# A nanobody against a putative quinol monooxygenase

The surface covered by this nanobody, on a putative quinol monooxygenase from Streptomyces hirsutus, combined a largely nonpolar helix face, neighboring strands and an edge carrying several glutamates. All structures and binding outcomes here came from computation rather than experiment.

Target sequence: MSQMALCVRFTLRDGAGEAFDELVREAAAAVLEREPGTLVYARSEVQGAPNQRLFFELHADRVAFDEN

Starting nanobody: EVQLVESGGGLVQPGGSLRLSCAASGFTLDFYVLAWFRQAPGKEREGVSGISTGDGSTYYADSVKGRFTISSDNAKNTVYLQMNSLRPEDTAVYYCARAYPGRLGFRRESRYHYWGKGTLVTVSS

A model of the two together, with the target as the first chain:
């Protein structure tokens, strides 16, 4: 079955990166525990762009993607 | 403490307009998803509209597209729902809710972890 992904680039105001990172960590714990069809909930820094984050969700299939 | 306080509900005639406000406190509108849900008597609560406060992306239920507009004023820490061309079937308690960052959508209430107490909208002659 084909996995479905969401990738979002966030541009954050200066100084908001740590708060965003903490929020995603909190959210990941809740989402991954409660949503078995959500396989990845995570963010990554963007090299050379300290105010940006790439945000990822990976879902097991189209049904899991549509249910979230 | 995180709070969401809805206001602007009331009685309005069919075809009329109403603007709801959701005042947020305890956090800033930076990178959350905020949404309006509604629950009519005897029905399940349903998603109406949502906004990602980070990039301004919006989404709407099919039943309200073209009639309702969601917006945010990040300086006032407030999200609005402009409701035009109101119909009797729009009668419901309207709730504001906050979700973690992520997929834009409201099919699953589990993503919404803070909820307001709601404001009643009645559309009747």
């Amino acid at each position: 079955m084909s996995q479905m992904a969401l990738c979002v680039r966030f541009t954050l105001r200066d100084g908001a990166g740590e708060a965003f990172d903490e929020l995603v960590r909190e959210a990941a714990a809740a989402v991954l525990e409660r949503e078995p069809g959500t396989l990845v909930y995570a963010r990554s820094e963007v090299q050379g762009a300290p105010n940006q984050r790439l945000f990822f969700e990976l879902h097991a299939d189209r049904v899991a993607f549509d249910e979230n | 403490e995180v709070q969401l306080v809805e206001s602007g509900g009331g009685l309005v005639q069919p075809g009329g307009s109403l603007r709801l406000s959701c005042a947020a406190s305890g956090f800033t509108l930076d990178f959350y998803v905020l949404a309006w849900f509604r629950q009519a008597p005897g029905k399940e609560r349903e998603g109406v509209s949502g906004i990602s406060t980070g990039d301004g992306s919006t989404y709407y239920a099919d039943s309200v597209k073209g009639r309702f507009t969601i917006s945010s004023d990040n300086a006032k820490n407030t999200v609005y729902l402009q409701m035009n061309s109101l119909r009797p079937e729009d009668t419901a308690v309207y709730y504001c809710a906050r979700a973690y960052p992520g997929r834009l959508g409201f099919r699953r209430e589990s993503r919404y972890h803070y909820w307001g107490k709601g404001t009643l909208v009645t559309v009747s002659s």

Numbering ran sequentially along each chain, without an antibody scheme. Each variant was built on, and compared with, the best design so far, called the incumbent.

## CDR3 and CDR2 against the strands and helix

With Gly102Val applied to the binder's CDR3, predicted binding went down. Gly102 had only grazed target Leu6, Phe55 and Glu57, and with valine the complex could not be placed reliably. A branched side chain may have lacked room, or the loop may have needed glycine's flexibility.

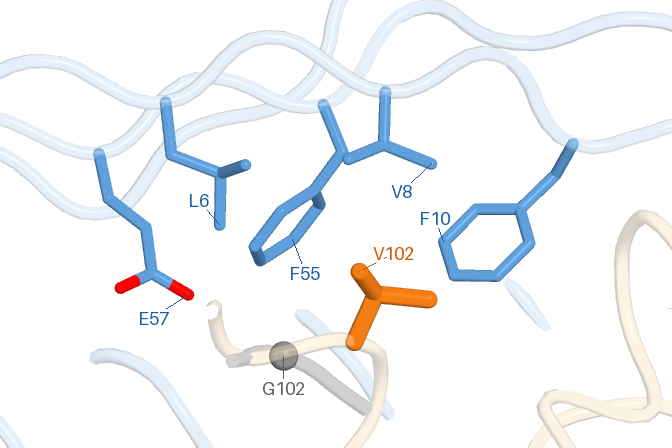
Gly102Val near target Leu6, Phe55 and Glu57, with the old side chain gray, the new one orange and target residues blue. These views use one predicted model apiece and draw its polar contacts as dashes; the text follows the consensus of the predictions, so the two can differ.

Predicted binding after Gly54Ile/Tyr100Trp/Arg103Lys was better than the incumbent's, and all three edits were carried forward. In CDR2, Ile54 reached target Phe10, where glycine had made no steady contact. Trp100 kept tyrosine's contacts with target Glu26, Ala27 and Ala30 and added Leu23 and Val31. Lys103 preserved hydrogen bonds to target Glu57 and the Phe65 backbone, while binder His113 picked up target Arg34. Broader nonpolar coverage plausibly helped, though no edit could be credited alone.

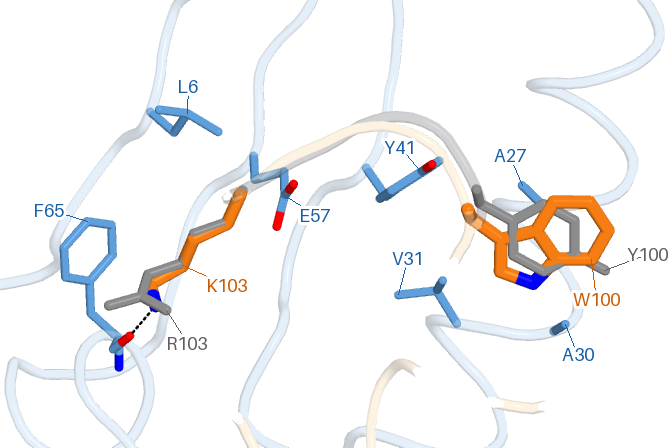
Tyr100Trp and Arg103Lys with target Ala27, Ala30, Val31, Glu57 and Phe65.

## The patch around target Phe10, Phe20 and Leu23

Next came Phe31Ile in CDR1. It helped predicted binding and was kept. Isoleucine retained target Ala19, Phe20 and Leu23 but gave up Ala16. Binder Pro101 gained target Phe20 and binder Arg108 gained Asn68, while His113 lost its hold on Arg34. The smaller hydrophobe may have let the loops settle more closely against the helix.

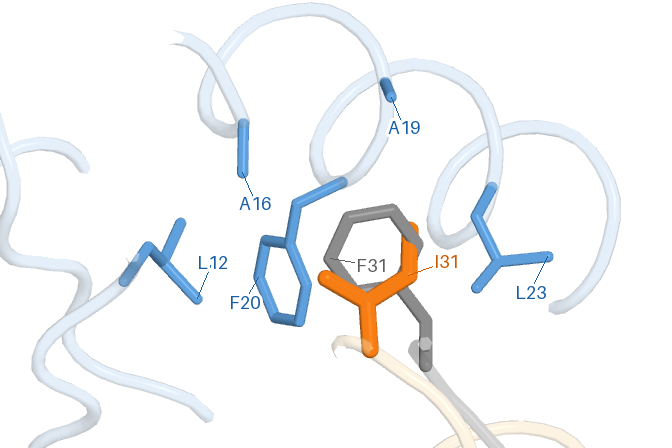
Phe31Ile beside target Ala16, Ala19, Phe20 and Leu23.

Ile54Leu was expected to lower affinity sharply. Isoleucine had rested on target Phe10 and Phe20, whereas leucine touched Phe10 and Leu12. Since the two are isomers, the result suggested that branching mattered, perhaps for reaching both aromatic rings.

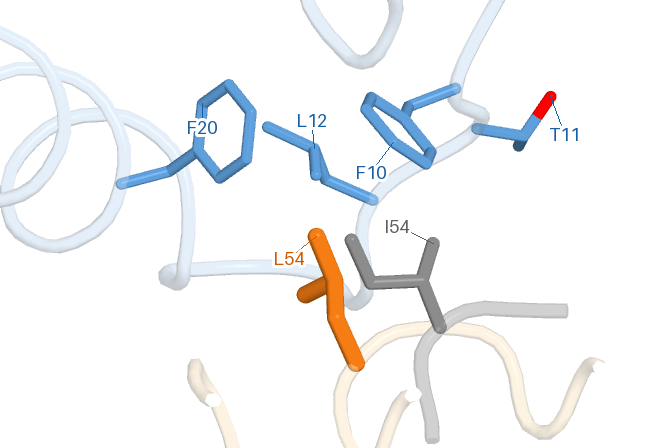
Ile54Leu near target Phe10, Leu12 and Phe20.

When Pro101Met was applied, predicted binding fell steeply. Proline had lain against target Phe20 and Leu23, with a backbone hydrogen bond to Tyr41. The methionine variant had no trustworthy docked structure. Proline's ring probably both fitted this patch and fixed the shape of CDR3.

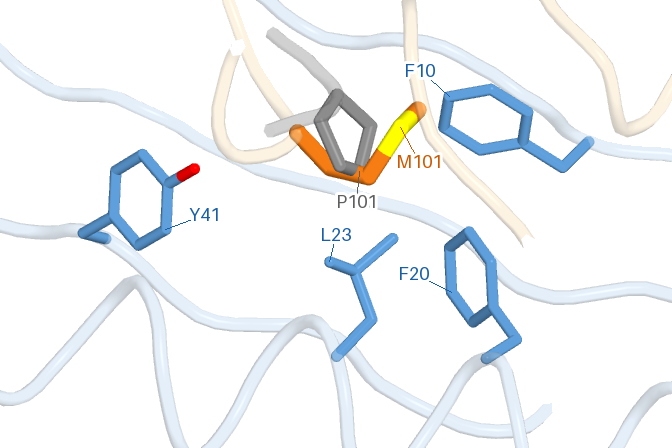
Pro101Met with target Phe10, Phe20, Leu23 and Tyr41.

Modelled binding after Ile31Val/Ile54Leu/Gly105Gln was far worse than the incumbent's. Val31 exchanged target Ala19, Phe20 and Leu23 for Phe10, and Leu54 traded Phe20 for Val8. Gln105 pressed on target Asn68, which glycine had only brushed. Binder Leu29 moved onto target Phe20 and binder Tyr32 lost Leu23, suggesting that CDR1 had shifted. Ile54Leu had been costly alone, so the other edits' share was unclear.

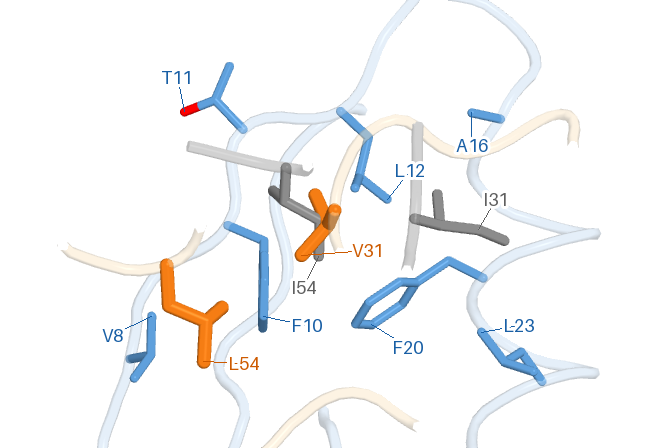
Ile31Val and Ile54Leu among target Val8, Phe10, Phe20 and Leu23.

The following variant carried Tyr32Asn/Asp55Ser/Gly105Thr. It hurt predicted binding badly and left the binder's position uncertain. Tyr32 had covered target Leu23, while Asp55 and Gly105 had only skimmed target Phe10 and Asn68, respectively. Removing an aromatic ring from the nonpolar patch was a plausible cause, but the edits were not separated.

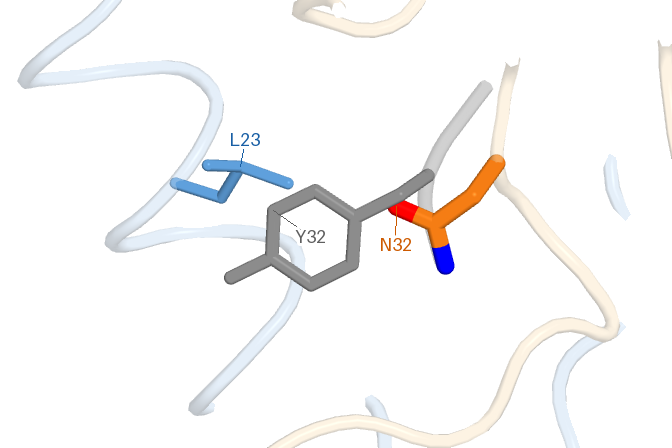
Tyr32Asn beside target Leu23.

## CDR3 and the acidic edge

Lys103His was expected to reduce affinity. Lysine had packed against target Phe65 and Asn68 and hydrogen-bonded to their backbones, while its own backbone bonded to Glu57. Histidine touched only target Leu6. Arginine and lysine had both reached Phe65, so a long, positive side chain seemed better suited than a short, mostly neutral ring.

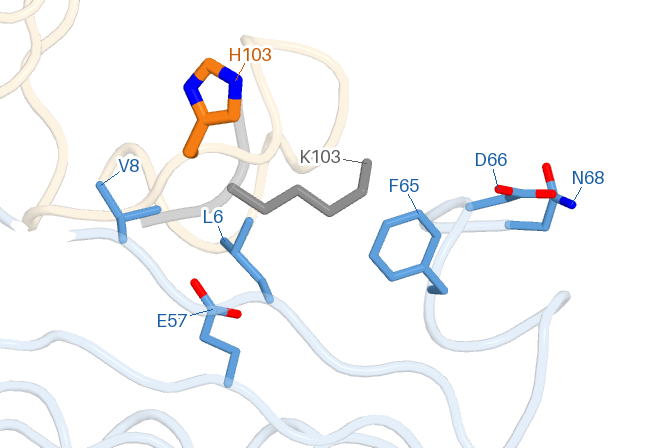
Lys103His with target Leu6, Glu57, Phe65 and Asn68.

With Pro101Leu/Lys103Arg/Phe106Thr applied, predicted binding dropped a long way, and no dependable complex emerged. The edits touched the residue bonded to target Tyr41, the one bonded to Glu57 and one without steady contact. Arg103 had been accommodated in the starting design, so the loss of proline was the likelier suspect, although it was not isolated.

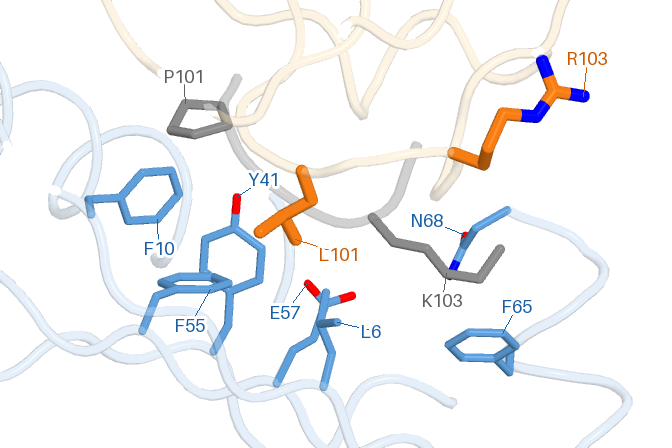
Pro101Leu and Lys103Arg near target Phe10, Tyr41, Glu57 and Phe65.

Computed binding after Gly102Tyr/Arg108Ser/Arg111Glu was far below the incumbent's, with no settled binding geometry. Arg108 had formed salt bridges with target Glu35 and Glu67, and Arg111 with Glu35 and Glu57. The variant removed both positive charges, introduced a negative one and put a large ring in place of glycine. Any of these could have disrupted the fit.

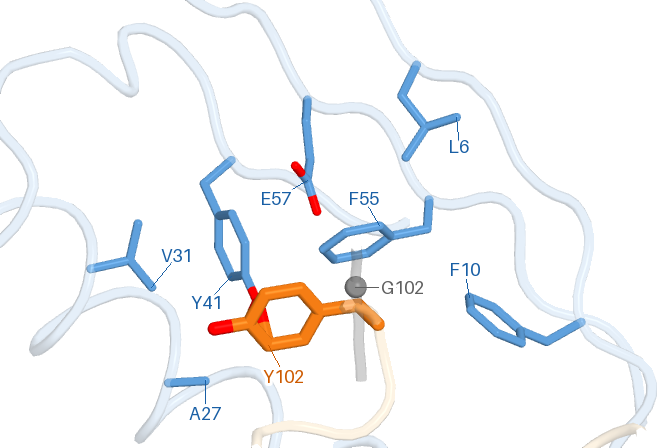
Gly102Tyr among target Leu6, Phe10, Tyr41, Phe55 and Glu57.

Then came Arg111Tyr alone. It greatly weakened predicted binding, and the model could not dock the binder convincingly. Neutral tyrosine could not replace the salt bridges to target Glu35 and Glu57, which suggested that this site needed positive charge.

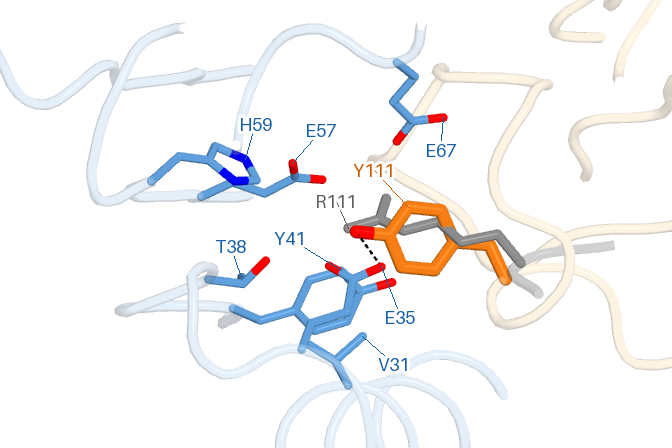
Arg111Tyr near target Glu35, Tyr41 and Glu57.

Gly102Asn was expected to cut affinity severely. Asparagine still grazed target Phe55 and Glu57, though no longer Leu6. Neighboring binder Lys103 lost its backbone hydrogen bond to Glu57 and gained contact with Leu6, and binder Arg111 packed on Glu35. With polar and nonpolar replacements both disfavored, glycine's small size or backbone freedom seemed to be what counted.

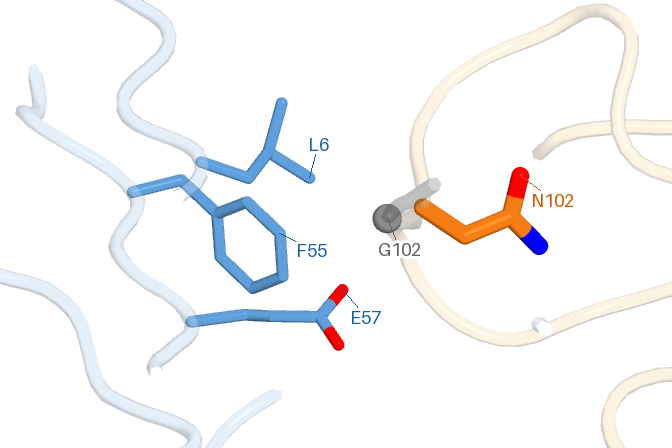
Gly102Asn beside target Leu6, Phe55 and Glu57.

## The CDR3 periphery and the helix face

When Ala99Gly/Phe106Ile was applied, predicted binding went up, and this variant became the incumbent. Neither CDR3 position touched the target steadily before or after, although binder Ile54 gained target Leu12. The contacts did little to explain the gain, which may have come from a change in loop shape.

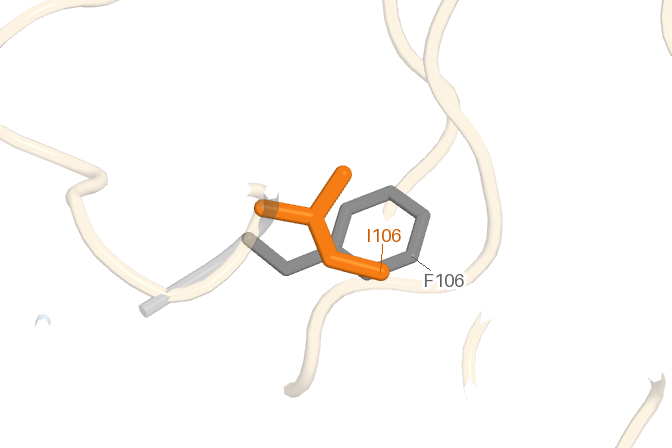
Phe106Ile, with no target residue close enough to be drawn.

Predicted binding after Ile31Thr was much worse than the incumbent's. Threonine kept target Phe20 but lost Ala19 and Leu23. Binder Ile54 also lost target Leu12, and binder Arg111 lost Tyr41. A shorter side chain bearing a hydroxyl probably covered this greasy helix face poorly.

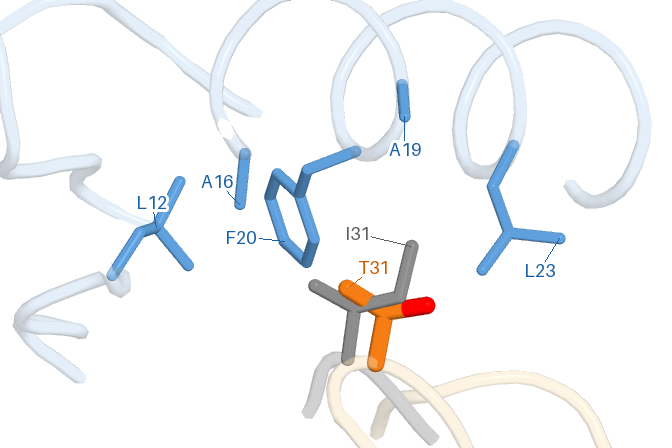
Ile31Thr against target Ala19, Phe20 and Leu23.

Another variant combined Ile31Met/Pro101Leu/Arg108Tyr. It hurt modelled binding considerably. Met31 had no steady contact in place of isoleucine's hold on the helix. Leu101 kept target Phe20 and the Tyr41 hydrogen bond but exchanged Leu23 for Phe10 and Phe55. Tyr108 lay against target Glu67, without arginine's salt bridge to Glu35. Binder Lys103 gained target His59 and binder Ile54 lost Leu12. Lost helix packing and lost charge pairing could both have contributed.

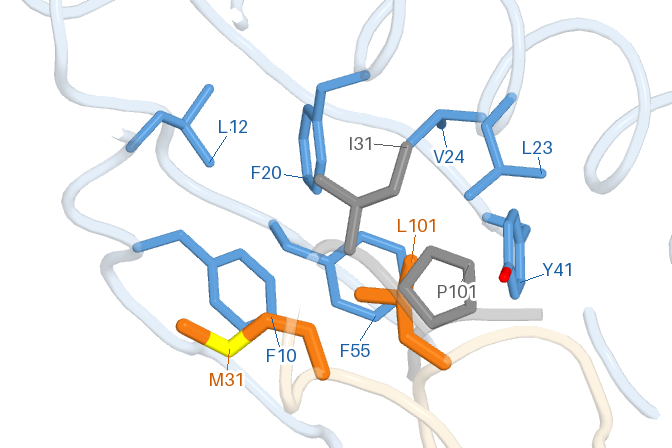
Pro101Leu and Ile31Met with target Phe10, Phe20, Leu23 and Phe55.

Leu104Val was expected to raise affinity and was retained. Neither side chain made steady contact with the target, so the contacts left the improvement unexplained.

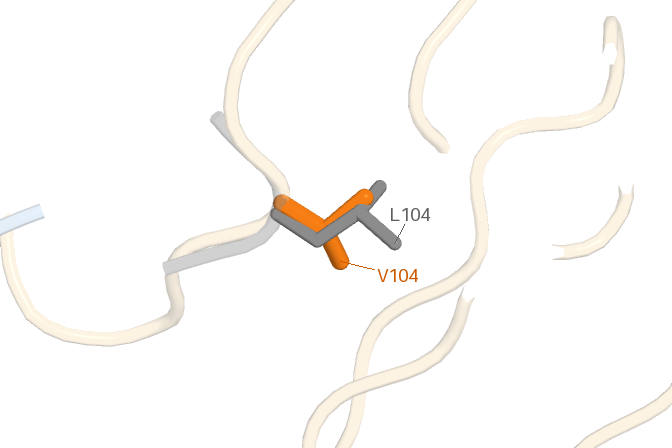
Leu104Val, with no target residue near enough to be shown.

## What the target favored

The best design overall was the Leu104Val variant, carrying Phe31Ile/Gly54Ile/Ala99Gly/Tyr100Trp/Arg103Lys/Leu104Val/Phe106Ile. Its interface was modelled with confidence, and its predicted binding was far better than that of the starting nanobody.

Final nanobody: EVQLVESGGGLVQPGGSLRLSCAASGFTLDIYVLAWFRQAPGKEREGVSGISTIDGSTYYADSVKGRFTISSDNAKNTVYLQMNSLRPEDTAVYYCARGWPGKVGIRRESRYHYWGKGTLVTVSS

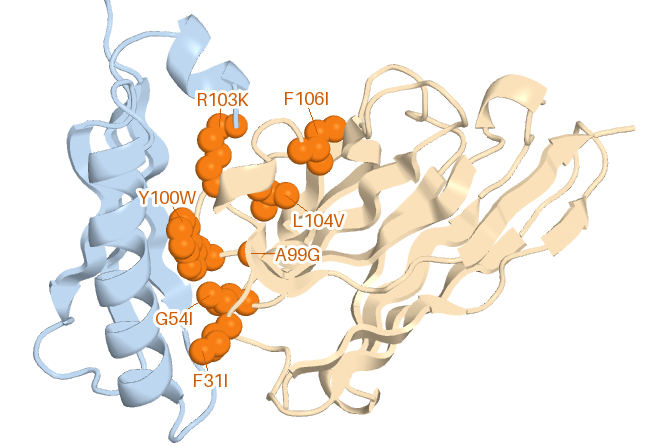
The whole final complex, with the target pale blue, the binder pale orange and side chains that differ from the start as orange spheres.

The predictions favored closely fitted hydrophobes on the nonpolar patch: binder Ile31 on target Ala19, Phe20 and Leu23, and binder Ile54 on Phe10, Leu12 and Phe20. Binder Tyr32 and Trp100 added aromatic cover along the helix, though neither was tested alone. In CDR3, the predictions favored Pro101 against target Phe20, Leu23 and Tyr41, followed by Gly102.

On the polar side, they favored long, positive side chains: binder Lys103 reaching the target Phe65 backbone, Arg111 pairing with Glu35 and Glu57, and, less certainly, Arg108 pairing with Glu35. Binder Asp30, never varied, kept its salt bridge to target Arg13.

Smaller side chains just off the interface, at binder positions 99, 104 and 106, accompanied predicted gains. The changes to avoid, by these predictions, were threonine at 31, leucine at 54, histidine at 103, replacing Pro101 or Gly102, and removing the positive charge at 111.